Mutating a minibinder against a Fodinibius AraC-type DNA-binding protein

Target, the AraC-type DNA-binding protein (possibly a single domain of it): MNKQRQLASIGEALSILQDEVCHIITVQYWAQAVGYECSKKFSNVFRNEFGKRPQPVLISFRTRKAIALVRKSNLSNYEIAQKLKLRNEKGLYQFVKEQTGHSPTAIQNMVASDYQRLQKRLCNKISE

Starting binder, 63 residues: MSIIERIKRFLKRFSRKTYKYLKRIVSRLESRIGPKIAKKLLRILDRIHFLRVIMNFDVDDID

Co-folded model of the target and the binder:
Amino acid sequence: MNKQRQLASIGEALSILQDEVCHIITVQYWAQAVGYECSKKFSNVFRNEFGKRPQPVLISFRTRKAIALVRKSNLSNYEIAQKLKLRNEKGLYQFVKEQTGHSPTAIQNMVASDYQRLQKRLCNKISE
Amino acid sequence: MSIIERIKRFLKRFSRKTYKYLKRIVSRLESRIGPKIAKKLLRILDRIHFLRVIMNFDVDDID
Repeated sequence: MNKQRQLASIGEALSILQDEVCHIITVQYWAQAVGYECSKKFSNVFRNEFGKRPQPVLISFRTRKAIALVRKSNLSNYEIAQKLKLRNEKGLYQFVKEQTGHSPTAIQNMVASDYQRLQKRLCNKISE
Repeated sequence: MSIIERIKRFLKRFSRKTYKYLKRIVSRLESRIGPKIAKKLLRILDRIHFLRVIMNFDVDDID
């Protein structure tokens, strides 16, 4: 296969991330999955096309996945951490707390209206 | 309702399935409309899809 045919367009970047959010844990992995050898070039093309740097978008997707697993799955915090390739339960706590302001337990126990408000805030944050 | 919420509701109708379908149609039309126009249309679809994903917290697939 020639290199032009192997490179996904930058437009495929979001579809690839959506499909592989638990495996694409860094911008480098995301760049590789799209077909870029250099993560710096990937980031420049991504920003030029979408007006956002890839790192905040990646973190947003990982955050969305983390809180969805906390809220909707029967997985323990240990299993969620392993699925997201975080070091351990403390790593999941730190990630979720830093990104949302809430612990995993708080998110699990939120009433639905508060959870929906959190989801909107996270989307609005990245849309700024 | 805010302008942002109106945009989110509009973008929800642009599902990921619809986005992929429209990209395939544009790709098939390349021979008739030319590669320049096709690339422009694909870029527009990609940007609409990006806005949908960013502005809608609809992560139904936990895979």

The site is mostly helical. It includes the target's stretch from L7 to V21, a patch from F46 to K52, the region from V57 to S73, and residues near the C-terminus such as C123 and I126. The starting binder meets it with helix 2, helix 3 and a trailing loop.

All structures and binding effects here are computed, and none is measured in a laboratory. Mutations are always in the binder. Each mutant is built on and compared with the baseline, the best design so far.

How does predicted affinity change with E5D/Y19H/F50H/I54L?

Result: It falls sharply, and the model cannot place the mutant reliably. In the baseline, binder F50 nestles among target L14, F46, F50, K52 and V57. Binder Y19 hydrogen-bonds to the backbone of target G11, binder I54 touches target I126, and binder E5 has no regular partner. A smaller, polar histidine plausibly suits the greasy pocket poorly, but the four mutations cannot be separated.

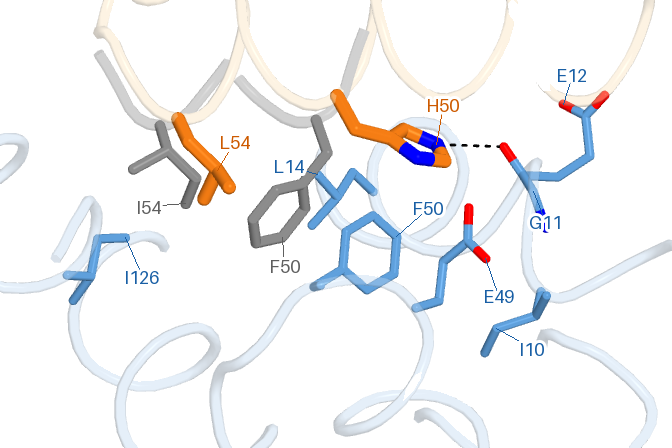
F50H and I54L near target L14, F50 and I126, with old side chains in gray, new ones in orange and target residues in blue. Only one of the repeated predictions is pictured each time, with dashes for its possible hydrogen bonds; some don't hold up in repeat predictions, and the text doesn't count them.

Is binding predicted to be tighter or looser after K23Y?

Result: Neither, really. The helix 2 lysine gives up its salt bridge to target E12, and the tyrosine rests against target S9. The binder shifts, and its R16 pairs with E12 while losing hold of target S15 and Q18. The new contacts seem to offset the old. The baseline stays.

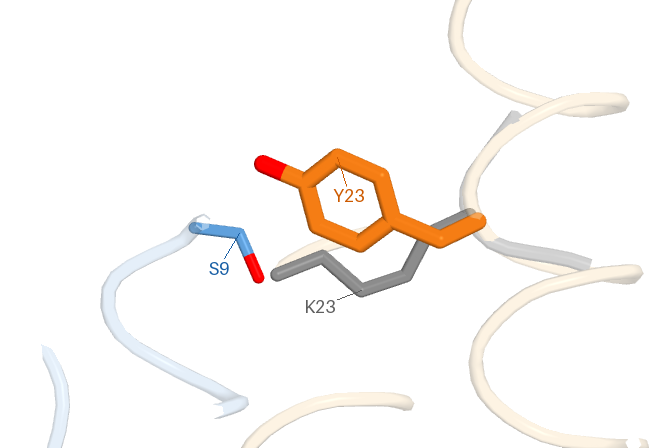
K23Y beside target S9, with the old binder laid onto the new pose.

If I62L were made, would predicted binding suffer?

Result: No, it would hold about steady. In the trailing loop, isoleucine lies against target K65, L69 and K72, whereas leucine touches target A68. Binder H49 and N56 also lose contacts, at no evident cost. Either hydrophobic shape appears acceptable here, and I62 is kept.

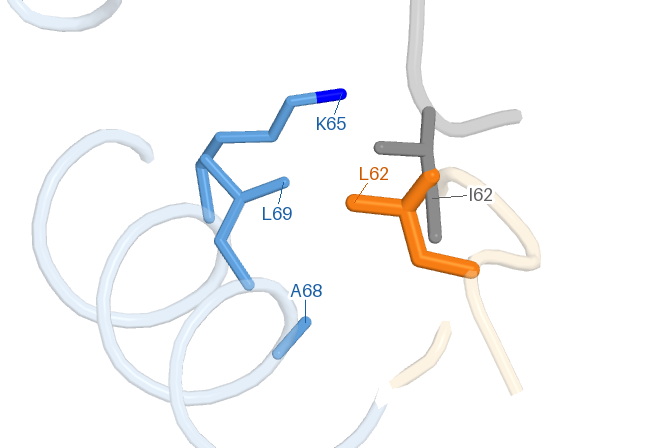
I62L near target K65, A68 and L69, with the old binder laid onto the new pose.

Is the F50N mutant a predicted gain or loss for binding?

Result: Seemingly a loss, with no dependable binding arrangement. This lone mutation in helix 3 removes the ring that sits among target L14, F46 and F50. Asparagine is short and polar, so it probably cannot supply the broad nonpolar surface those residues offer to meet. It is dropped.

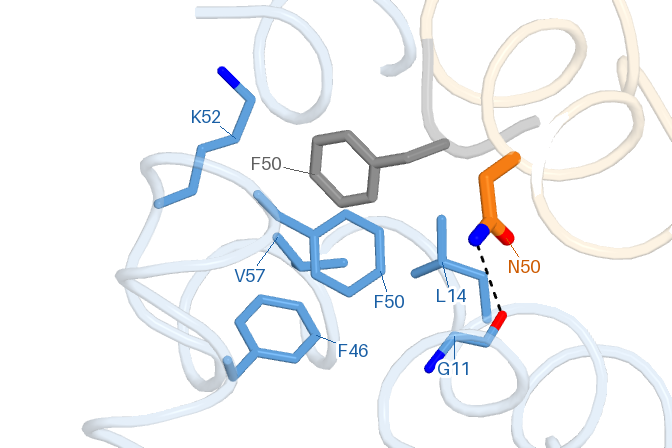
F50N among target L14, F46, F50, K52 and V57.

Does R43E reduce predicted binding to the target?

Result: Yes, it reduces it, and the binder's position becomes uncertain. R43, on helix 3, lies along target E49 and forms a salt bridge with it. Glutamate would put a negative charge beside another, likely turning attraction into repulsion. The arginine stays.

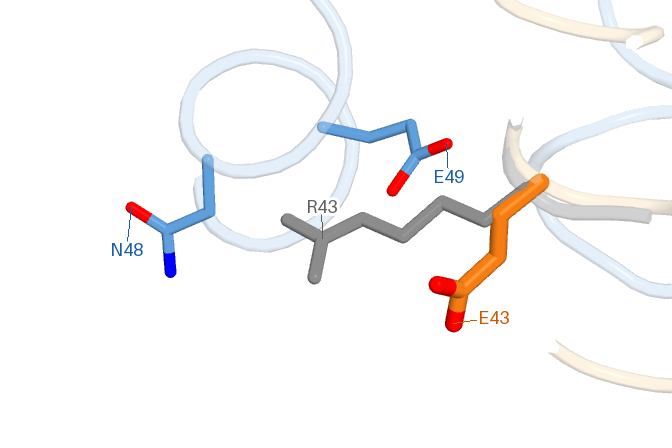
R43E beside target N48 and E49.

Is the D61K mutant expected to keep, gain or lose binding?

Result: It is likely to gain binding. This loop residue hydrogen-bonds to target K65 through backbone both before and after, so its own contacts do not explain the gain. The whole binder shifts: its R16 bridges to target E12, its Y19 settles against target G11 and its D46 against target E49. Meanwhile binder R16 gives up contacts at target S15 and Q18, and binder H49 leaves target L14. D61K enters the baseline.

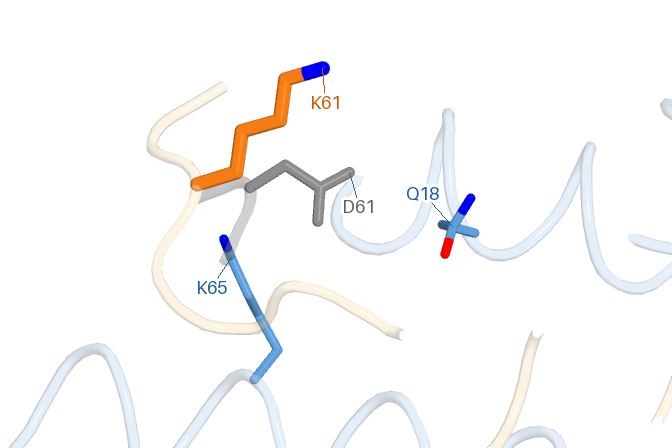
D61K with target Q18 and K65.

Describe the change in predicted affinity resulting from R43N/D46K/V59L/D60W.

Result: Predicted affinity falls steeply, and the binder docks differently. Binder N43 loses the salt bridge to target E49, and binder W60 trades the one to target K72 for contact with target C123. Binder K46 moves from target E49 and F50 to N48 and G51, while binder L59 touches target F61 in place of A68. Removing the like charge between binder D46 and target E49 might seem helpful, but the broken salt bridges may outweigh it. None of these mutations is kept.

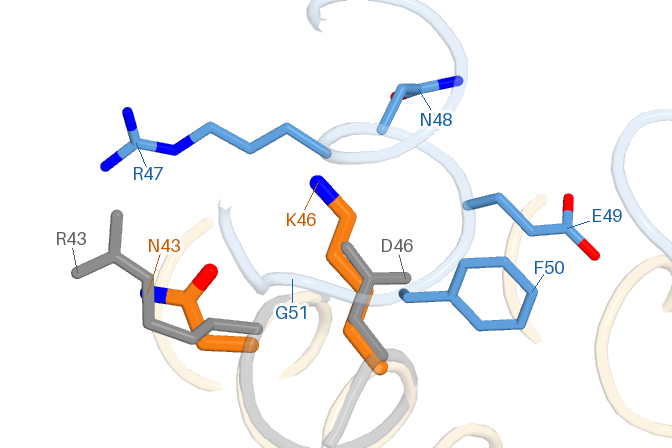
D46K and R43N near target N48, E49, F50 and G51, with the old binder laid onto the new pose.

Should we expect tighter or looser binding after M55E?

Result: Neither, to speak of. The helix 3 methionine only grazes target C123. Glutamate forms a salt bridge with target K120, and binder I54 picks up target S127. An exposed ion pair may barely repay the cost of shedding water, which would explain the flat outcome. The baseline is unchanged.

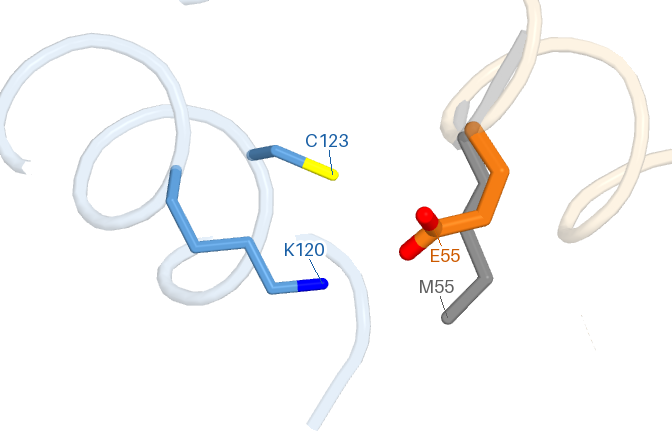
M55E near target K120 and C123.

Would modelled binding suffer if F50L were made?

Result: Yes, badly, and no convincing complex emerges. Leucine is hydrophobic, yet it does not stand in for the ring against target L14, F46, F50 and K52. Taken with F50N, this suggests that the pocket needs the size and flat aromatic face of phenylalanine, and that greasiness alone is insufficient. The ring stays.

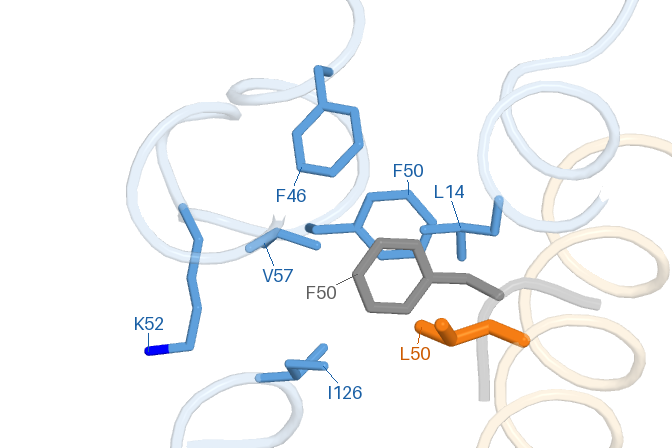
F50L among target L14, F46, F50, K52 and V57.

Does F50L/L51Y/F57Y/D60A come out as a computed gain or loss?

Result: Seemingly a heavy loss, again without a settled placement. In the baseline, binder L51 touches target S127, binder F57 lies among target Q18, V21, F61 and R64, and binder D60 pairs with target K72. Because F50L is so damaging alone, this mutant says little about the other three mutations. It is discarded.

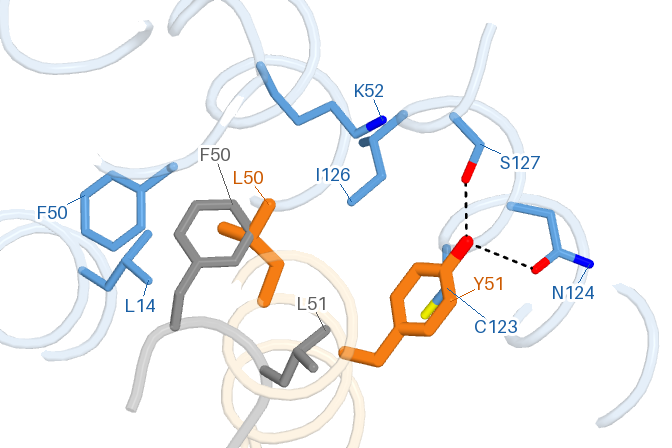
F50L and L51Y near target L14, F50, I126 and S127.

Does P35G/H49Y/I54Q/K61D reduce predicted binding?

Result: Yes, greatly, and the model finds no trustworthy fit. Binder I54 sits against target L14, F61, C123 and I126, a largely nonpolar patch that probably disfavors glutamine. K61D also undoes the earlier gain. Binder H49 normally hydrogen-bonds to target S15, and P35 makes no lasting contact, though glycine could loosen helix 3. Blame cannot be assigned, and the baseline stands.

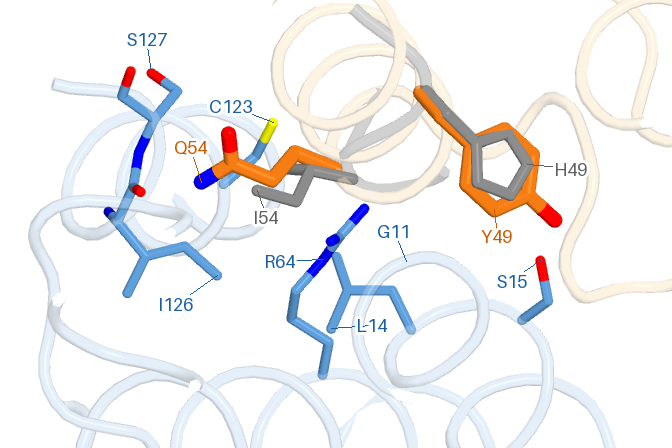
I54Q and H49Y near target L14, S15, C123 and I126, with the mutant laid onto the earlier design's pose.

Should H49Y/L51T/I54D/F57L be expected to keep, gain or lose binding?

Result: It is likely to lose a great deal, with its position on the target unresolved. Aspartate at binder 54 would bring a charge into the same nonpolar patch, and leucine at binder 57 removes the ring next to target V21 and F61. Either could be costly, but the residues facing target S15 and S127 change too. Nothing is carried forward.

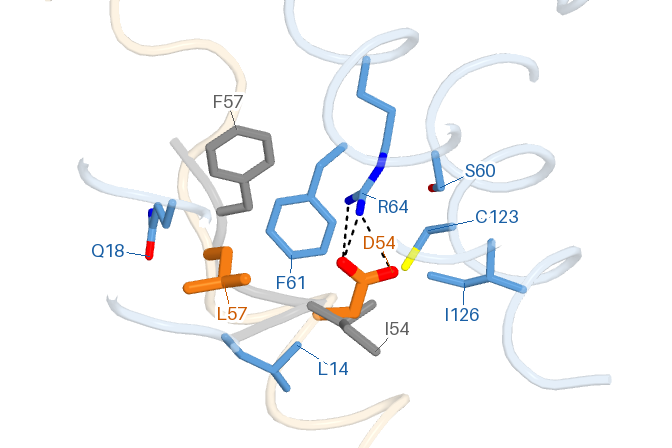
I54D and F57L near target L14, Q18, F61, R64 and I126.

What happens to predicted affinity with R47Q?

Result: It falls. Glutamine on helix 3 preserves the hydrogen bond to the backbone of target E49 but lacks arginine's contact with target F50. Binder D46, I54 and V59 lose contacts too, although binder I62 reaches target S73. Arginine's length, and perhaps its charge, seems to matter beyond the hydrogen bond. R47 is retained.

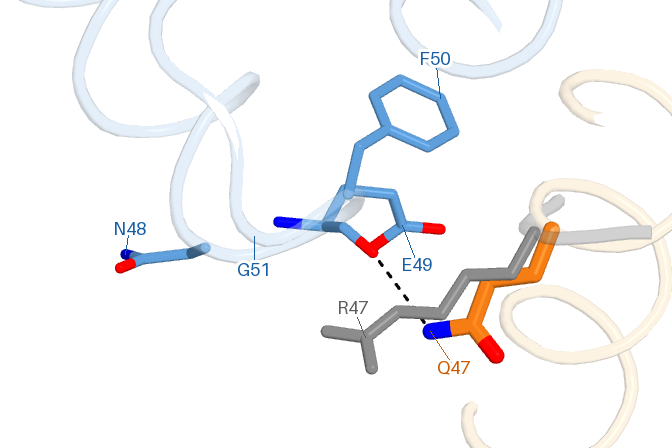
R47Q beside target N48, E49, F50 and G51.

Is modelled binding tighter or looser after K20R/E30A/K39R/V59P?

Result: Tighter. Binder K20 only brushes target E12, whereas R20 forms a salt bridge with it. Binder R39 reaches target L7 and pairs with target E49, where the lysine had no steady partner. Binder P59 keeps valine's contacts with target R64, K65 and A68, and may stiffen the loop. Binder 30 stays off the interface. Elsewhere, binder D60 gains a hydrogen bond to target Y115, while binder V53 and I54 leave target F61. The arginines' longer reach is a plausible cause, though no mutation is tested alone. All four join the baseline.

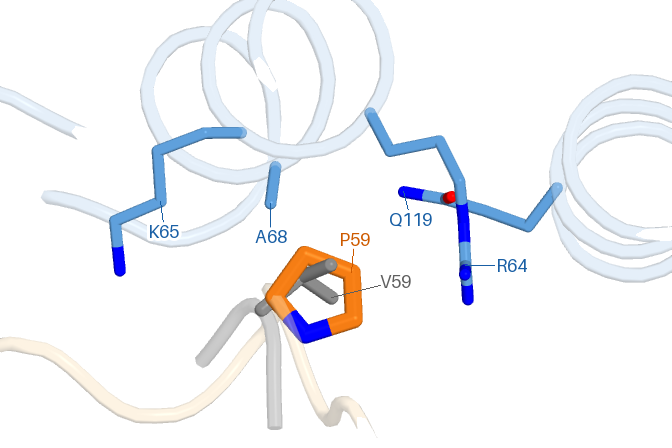
V59P near target R64, K65, A68 and Q119.

If I4R/Y21R/H49Y/I54V were made, would predicted binding suffer?

Result: No, it would improve. Binder R4 brings helix 1 into contact, hydrogen-bonding to target N124 and lying against target K120 despite their like charges. Binder Y49 rests on target S15 in place of histidine's hydrogen bond, and binder R16 now hydrogen-bonds to that serine. Binder V54 keeps target I126 and S127, swaps L14 for F61, and adds a backbone hydrogen bond to target R64. Binder 21 remains away from the target. Credit cannot be divided, but H49Y, present in two earlier losses, is evidently tolerated in this setting. All four are carried forward.

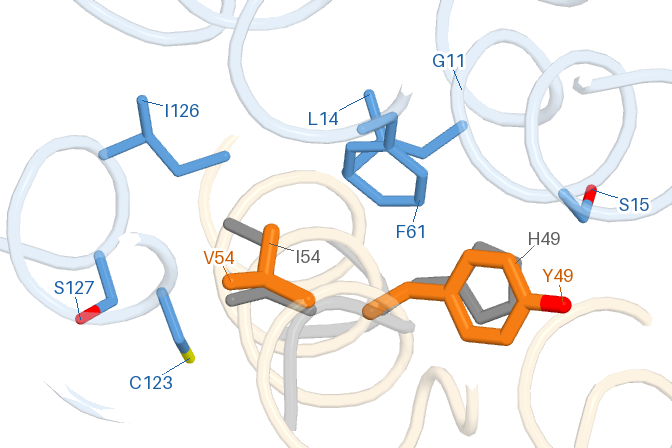
I54V and H49Y near target L14, S15, F61, I126 and S127.

Is T18S/Y19M/M55E/I62E a gain or a loss for predicted binding?

Result: Seemingly a loss. Binder E55 and E62 form salt bridges with target K120 and K72, but E62 gives up isoleucine's contact with target L69 and S73. Binder M19 loses tyrosine's hold on target G11, binder R4 lets go of target K120 and N124, and binder 18 touches nothing consistently either way. The new ion pairs apparently fail to cover these losses, and the baseline is kept.

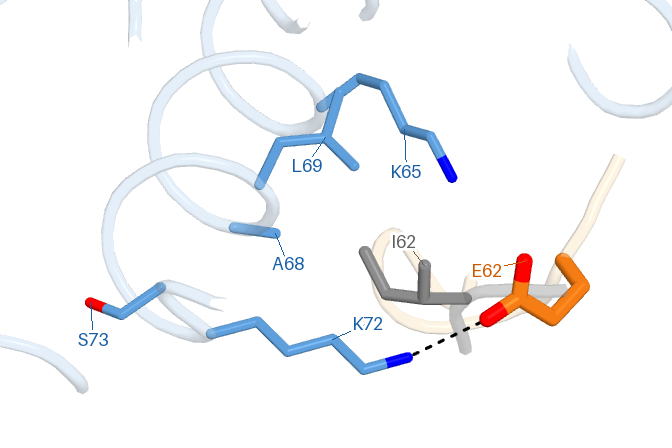
I62E near target K65, L69, K72 and S73.

The best design overall carries I4R/K20R/Y21R/E30A/K39R/H49Y/I54V/V59P/D61K. It is predicted to bind far better than the starting binder, with a confidently modelled interface.

Final binder: MSIRERIKRFLKRFSRKTYRRLKRIVSRLASRIGPKIARKLLRILDRIYFLRVVMNFDPDKID

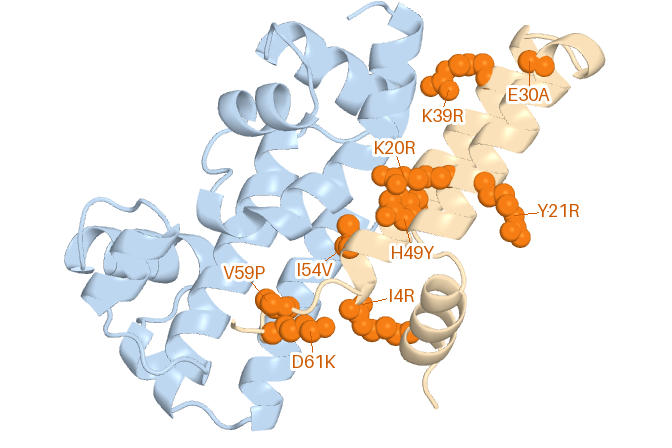
The final complex, with the target in pale blue, the binder in pale orange and side chains that differ from the start as orange spheres.

The predictions favor a hydrophobic center flanked by positive charges. The clearest need is phenylalanine at binder 50, against target L14, F46 and F50. Arginines at binder 43 and 47, facing target E49 and F50, also have support from single mutations, as does lysine over aspartate at binder 61.

Less directly, the predictions favor arginines at binder 16, 20 and 39 for target E12, D19 and E49. They also favor a branched hydrophobic residue at binder 54, and keeping binder Y19 on target G11, binder F57 by target V21 and F61, and binder D60 paired with target K72. Binder 23, 55 and 62 each tolerate a substitution.

They argue against shrinking the ring at binder 50, placing an acid at binder 43, shortening binder 47 and, more tentatively, putting polar residues at binder 54. An added salt bridge at the rim does not by itself ensure better predicted binding.